# A nanobody against 7,8-dihydroneopterin aldolase

A tryptophan on a helix is the most distinctive residue of this site on 7,8-dihydroneopterin aldolase, a folate-pathway enzyme, here from Acidobacteriota. Near it lie a tyrosine-bearing strand and an arginine-bearing loop. Every structure and binding effect below is computed, so however plausible, none is a measurement.

Target: MDQVFIHRLETYCIVGVNPWEREVQQKVCLDIVMDCSTREAAADDDMAKAVDYRAVAKAVLDLVTNSRFYLVEALAEAVAKLILEVQPRVQAVTVTVSKPGAVRFAQEVGVRIRREREKPQ

Starting nanobody: QVQLVESGGGLVQAGGSLRLSCAASERTFRIFIMGWFRQAPGKEREFVAAIHWEDGHTDYADSVKGRFTISRDNNKNTISLQMNSLKPEDTAVYYCAAVVRSAGGYYYDWDDHWGQGTQVTVSS

Co-folded model of the target and the binder:
Amino acid sequence: MDQVFIHRLETYCIVGVNPWEREVQQKVCLDIVMDCSTREAAADDDMAKAVDYRAVAKAVLDLVTNSRFYLVEALAEAVAKLILEVQPRVQAVTVTVSKPGAVRFAQEVGVRIRREREKPQ
Amino acid sequence: QVQLVESGGGLVQAGGSLRLSCAASERTFRIFIMGWFRQAPGKEREFVAAIHWEDGHTDYADSVKGRFTISRDNNKNTISLQMNSLKPEDTAVYYCAAVVRSAGGYYYDWDDHWGQGTQVTVSS
């Protein structure tokens, strides 16, 4: 399946369970991979038939920046759900949420999830 | 493992300004975040402002945004809080606090590292 992607989308938000994490925003980084066919958009050179990655990036940044999740797993779920809701052409999304420098000696830590669009009944 | 000393509190008229300072004495732990909290009599402690030591990112409570500015001097482990356009509701004891990290990467939260506090009184 063809893919549209956004790499290293960065912002600050409240995330984590420790008392200090509830008071101070932390840097988070998102990598988003959207499974979708690009053939129809390419065939007609038609922006209306493409996944709008600018709109996705804006919606994701708005959600994440204003979020206060305790777990990066929950943040990733919300982002995946949002993308599937706002981009009907996306068949599956892979969301990676990472916290750069959150663990000493690790460049980053985080979660990666994949969520597929449910089949119609 | 970190000692914090505040200074700069006092009495000021509404609309006036004060500058608070906090110096940290580190030994084996490194500062990760430093910041300010405040507590008025009979109220819970309230977050005011913080600065991330590595990248300088700042965070402010909504009630002080645009009026207060936190800054740092990494060479001296010192932060300052410039407080402008002060209001009577800013009256409180202001505490310096730190989140520190050990050599092993363990974080020590706000509750473990507080200063003694400095009184700020804003008269109407």

Numbering runs sequentially along each chain rather than following an antibody scheme. Changes are always in the binder, and each variant is built on and compared with the best design so far.

## Around the target's W20 and Y12

We begin in CDR1 with F32→L/I33→V. F32 rests against target W20, and I33 against both W20 and V24. When you put these changes into the binder, predicted affinity holds. Valine keeps both contacts while leucine loses steady touch with the target, suggesting that the ring at 32 is dispensable here. The starting design stays.

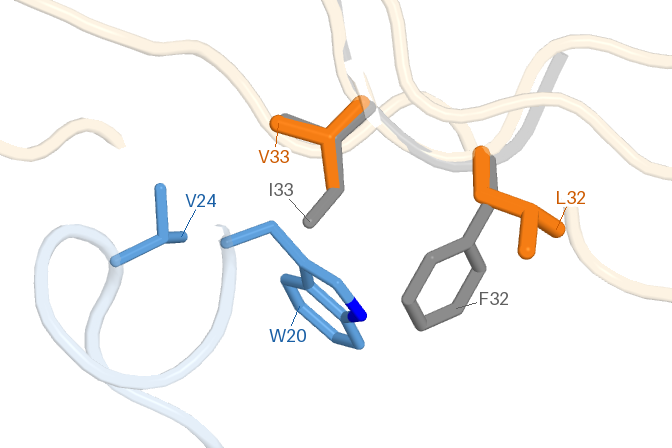
F32→L/I33→V beside target W20 and V24, with old side chains gray, new ones orange and target residues blue. Throughout, dashed lines are the polar contacts of just the one model drawn; a bond that most other predictions lack is treated as absent in the text.

Next is H52→N/E54→D/Y107→Q. In CDR2, H52 touches target V24 and hydrogen-bonds to the Q25 backbone, while E54 has no steady partner. CDR3's Y107 lies against target W20 and bonds to the A102 backbone. The short version: likely better binding. Yet N52 and D54 make no lasting contact, and Q107 only grazes W20, so the contacts do not explain the gain. All three changes carry forward.

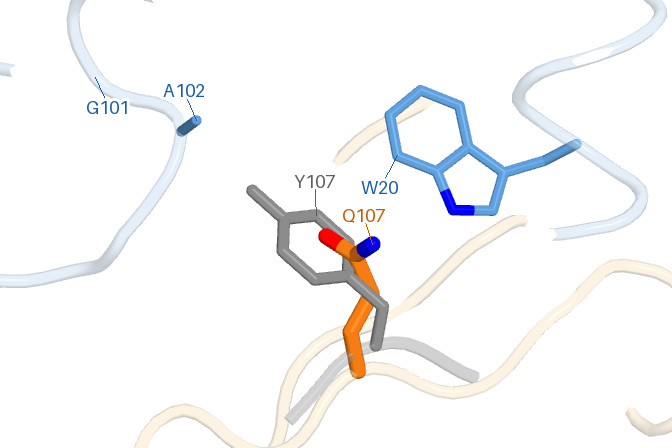
Y107→Q near target W20, G101 and A102.

H57→L/D59→V alters CDR2, where H57 leans on target Y12, and D59 touches target V24 and Q25 and bonds to the Q25 backbone. The pair renders the binder far less potent in the prediction, with no reliable pose. Aliphatic side chains can replace neither a ring nor a hydrogen bond, which may be the trouble, though either change could be responsible.

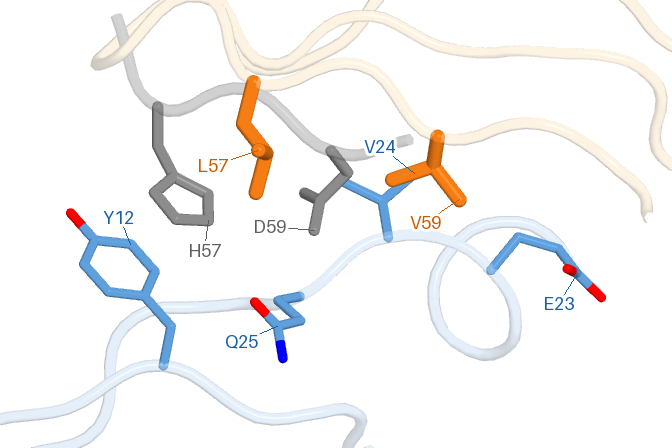
H57→L/D59→V with target Y12, E23, V24 and Q25.

S102→G/D112→M changes CDR3, where S102 brushes target R104 and D112 has no steady contact. This variant's modelled grip is tighter than before, and both changes are kept. M112 settles against target W20, and G102 still brushes R104. The pose shifts, giving binder D55 a salt bridge to target K27 and costing D59 its backbone bond. Methionine plausibly suits the tryptophan's nonpolar face better than aspartate does, although the glycine may contribute.

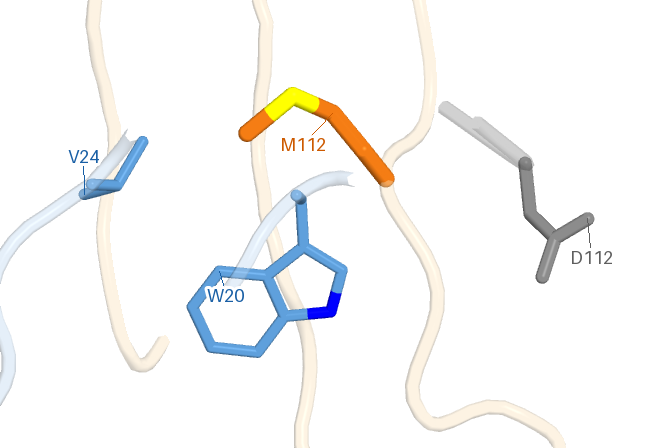
D112→M by target W20 and V24, with the old binder laid onto the new pose.

## The target's R104 loop and helix

In D54→S/A103→W, CDR2's D54 starts out just touching target G101, and CDR3's A103 just touching target R104. Predicted engagement wanes sharply. S54 has no steady contact, and W103 only skims the arginine despite its bulk. Crowding or the lost negative charge might matter, but the contacts say little.

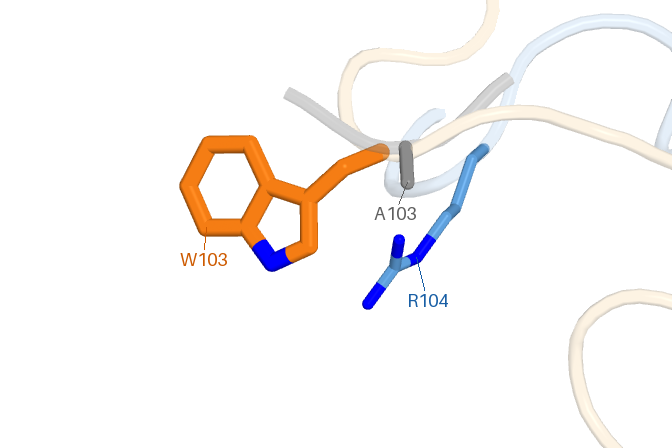
A103→W next to target R104.

R30→T/A50→P replaces a CDR1 arginine that lies against target R104, despite their like charges, and a CDR2 alanine that grazes target V24. Carrying these changes, the binder is predicted to bind far worse. T30 hardly reaches R104. P50 presses on V24, but binder D59 loses target Q25, and binder W110 loses its backbone bond to W20. Proline may distort the strand supporting CDR2, though its effect cannot be separated from the threonine's.

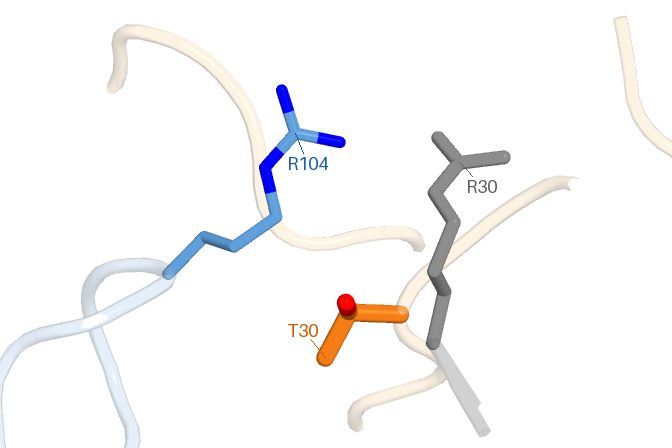
R30→T next to target R104.

I33→L/W110→V involves two neighbours of target W20. I33 touches it and V24, while CDR3's W110 lies against it and target A102 and bonds to W20 through the backbone. With these changes in the binder, computed affinity falls steeply. L33 keeps its contacts, but V110 only brushes target N18 and W20. Losing the broad indole ring is the likelier cause.

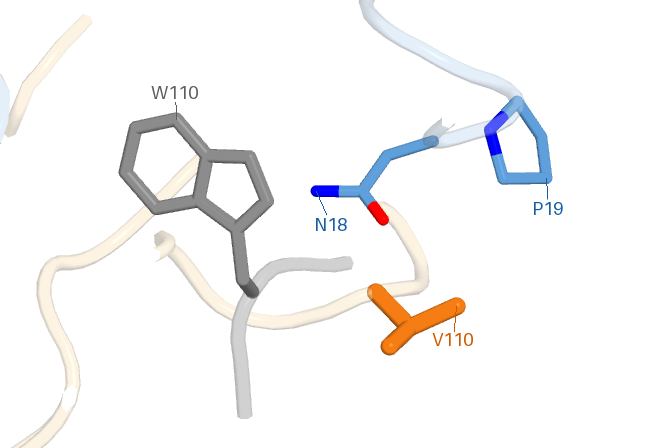
W110→V near target N18 and P19, with the old binder laid onto the new pose.

## CDR2 and the target's strands

F29→V/D55→S removes a CDR1 ring resting on target R104 and the CDR2 aspartate that hydrogen-bonds to target Y12 and pairs with K27. In short, binding is likely much worse, and no dependable pose emerges. Serine cannot form the salt bridge, and valine offers the arginine no aromatic face. Either loss could matter.

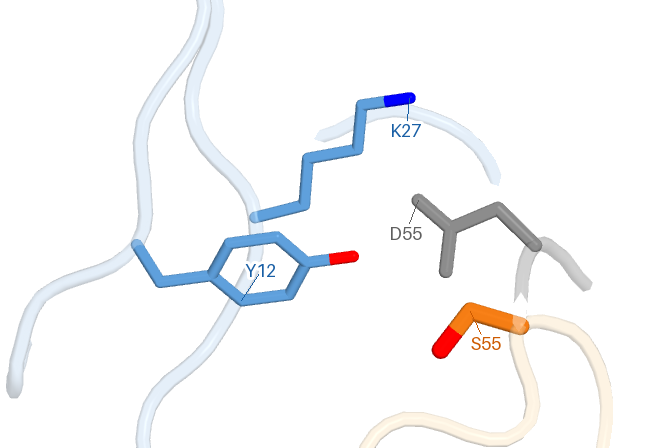
D55→S with target Y12 and K27.

A50→S/Y108→G changes the alanine grazing target V24 and a CDR3 tyrosine with no steady contact. The pair is expected to make the binder more potent, and both changes carry forward. S50 still grazes V24, and G108 lightly touches target R104. Elsewhere, binder N52 now meets target Y12 and bonds to the Q25 backbone, binder R101 approaches R104, and I33 leaves W20. Glycine may let CDR3 settle differently, but neither change is tested alone.

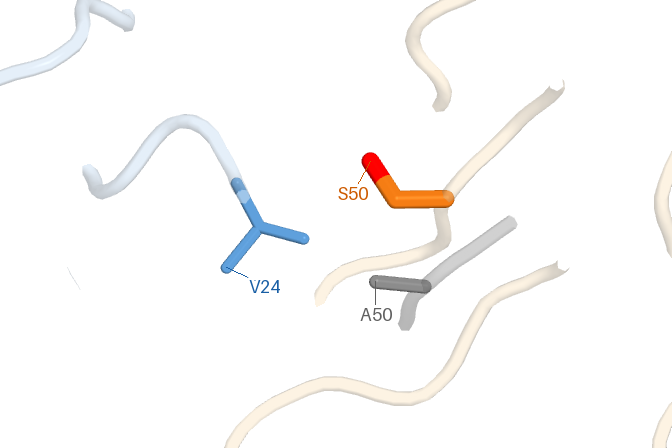
A50→S beside target V24.

Next comes D59→F/G102→T. Binder D59 touches target Q25, and G102 now makes a backbone bond to target R104. The predicted grip is no tighter or looser than before. F59 reaches both Y12 and Q25, while binder positions 102 and 104 lose their bonds to R104, so gains and losses may cancel. Position 59 apparently need not be acidic in this pose. Neither change is kept.

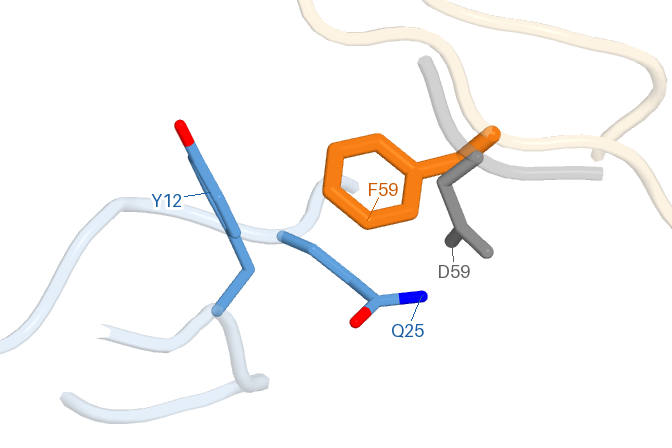
D59→F with target Y12 and Q25.

F32→E/H57→R puts charges where F32 meets target W20 and H57 meets target Y12. Modelled engagement drops heavily, leaving no trustworthy pose. Glutamate is a poor partner for an indole face, and arginine could be repelled by target K27. Both replacements of H57 accompany large losses, hinting that its ring matters, though neither comes alone.

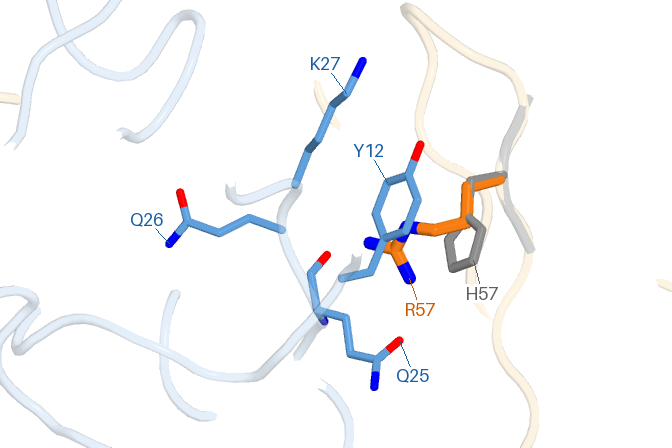
H57→R among target Y12, Q25, Q26 and K27, with the variant laid onto the earlier design's pose.

F32→L/D55→M again alters the ring on target W20, along with the aspartate holding target Y12 and K27. Carrying both, the binder is computed to bind much worse, and its placement is uncertain. Since F32→L was tolerated in an earlier design, suspicion falls on D55→M, which, like the serine before it, removes the charge facing K27.

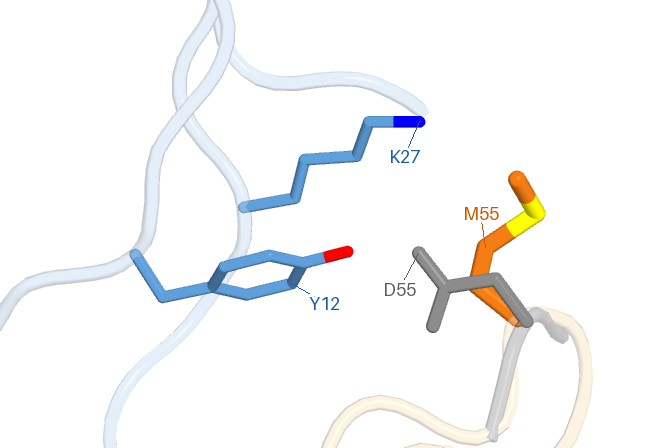
D55→M by target Y12 and K27, with the variant laid onto the earlier design's pose.

## CDR3 and position 52

In I33→L/R101→P/G104→I, binder I33 starts against target V24, R101 lies against the like-charged target R104, and G104 bonds to that arginine through the backbone. Put these changes in, and predicted affinity falls. L33 and P101 keep their predecessors' partners, but I104 has none, and binder N52 loses target Y12 and Q25. Proline and isoleucine may restrict a loop that benefits from flexibility.

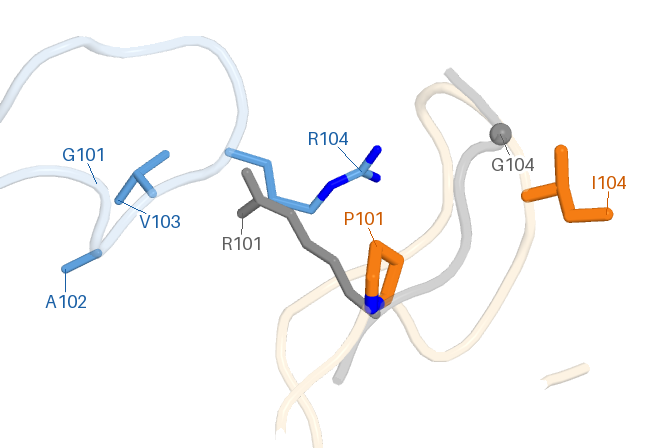
R101→P/G104→I along target G101, A102, V103 and R104.

N52→L/R101→D/G104→D revisits those CDR3 positions facing target R104, plus the asparagine touching target Y12 and bonding to Q25. The short version: likely no change. L52 trades its hydrogen bond for contact with target Q26 and keeps Y12. D101 bonds to the R104 backbone, while D104 makes no steady contact. Relieving charge repulsion may offset the lost bonds. The best design so far stands.

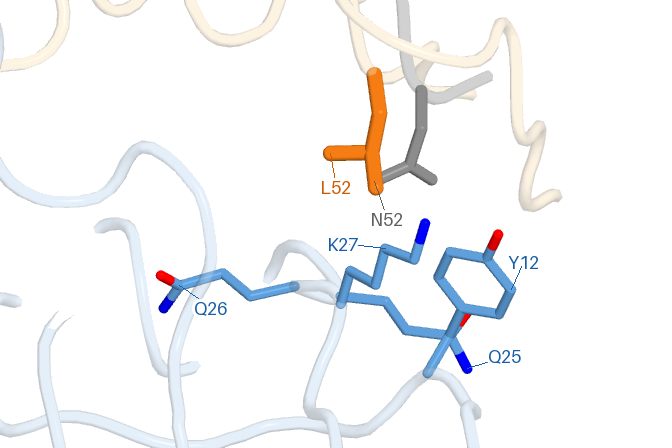
N52→L with target Y12, Q25, Q26 and K27.

N52→H/M112→D restores two starting residues. N52 currently engages target Y12 and Q25, and M112 spans target W20, E23 and V24. The reversal renders the binder far less potent, by prediction. H52 keeps the Q25 bond but misses Y12, D112 has no steady contact, and the pose shifts, breaking binder D55's salt bridge. This supports a role for methionine on the helix, where aspartate could also be repelled by E23, although histidine may share the blame.

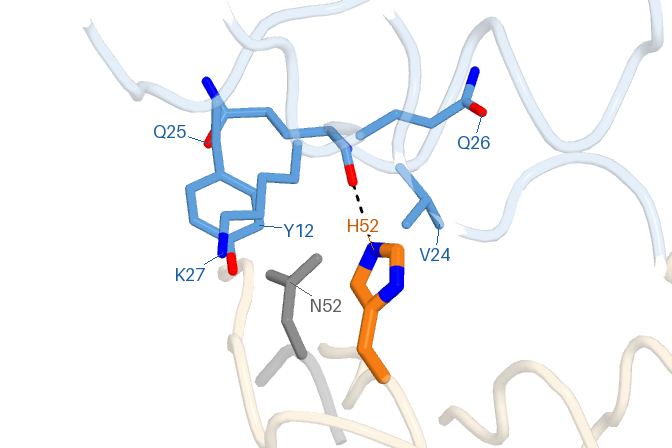
N52→H with target Y12, V24, Q25, Q26 and K27.

V99→M/R101→S/G104→D changes CDR3's V99, which touches target W20, and the two residues facing target R104. The expected grip is looser than before. M99 additionally reaches target V24 and S101 still touches R104, but D104 has no partner. Binder F37 loses V24, and N52 loses Y12 and Q25. The longer methionine may displace its neighbours, though all three changes could contribute.

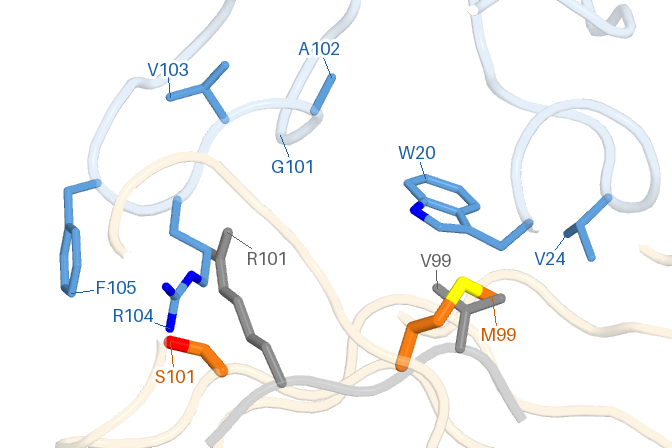
V99→M/R101→S with target W20, V24 and the loop from G101 to F105.

## The whole interface

The best design overall carries A50→S/H52→N/E54→D/S102→G/Y107→Q/Y108→G/D112→M. It is predicted to bind far better than the start, with a confidently modelled interface.

Final nanobody: QVQLVESGGGLVQAGGSLRLSCAASERTFRIFIMGWFRQAPGKEREFVASINWDDGHTDYADSVKGRFTISRDNNKNTISLQMNSLKPEDTAVYYCAAVVRGAGGYQGDWDMHWGQGTQVTVSS

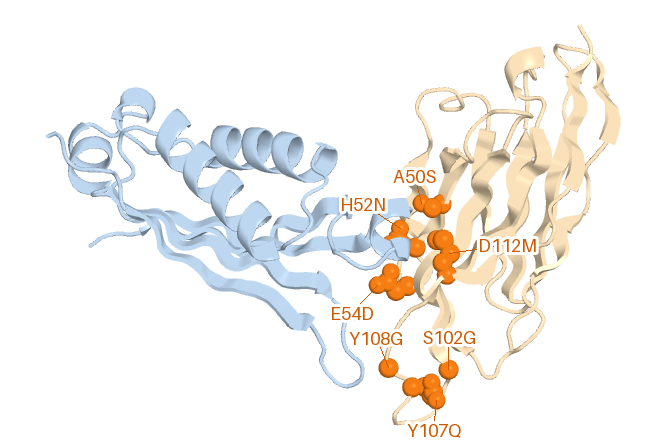
The final complex, with the target pale blue, the binder pale orange and side chains that differ from the start as orange spheres.

The predictions favor nonpolar cover for target W20, E23 and V24, led by binder W110 and M112, with F32, I33, V99 and framework F37 around them. Facing target Y12, Q25 and K27, they favor an acid at binder position 55 and histidine at 57, while 52 and 59 can accept some hydrophobic replacements. In the final model, target R104 is held through backbone bonds from binder G102, G104 and Q107, which suggests keeping CDR3 flexible.

These preferences are inferred from combined changes. On that evidence, the predictions argue against a charge at binder position 32 or 112, a small side chain at 110, a neutral one at 55, proline at 50 and bulk at 103.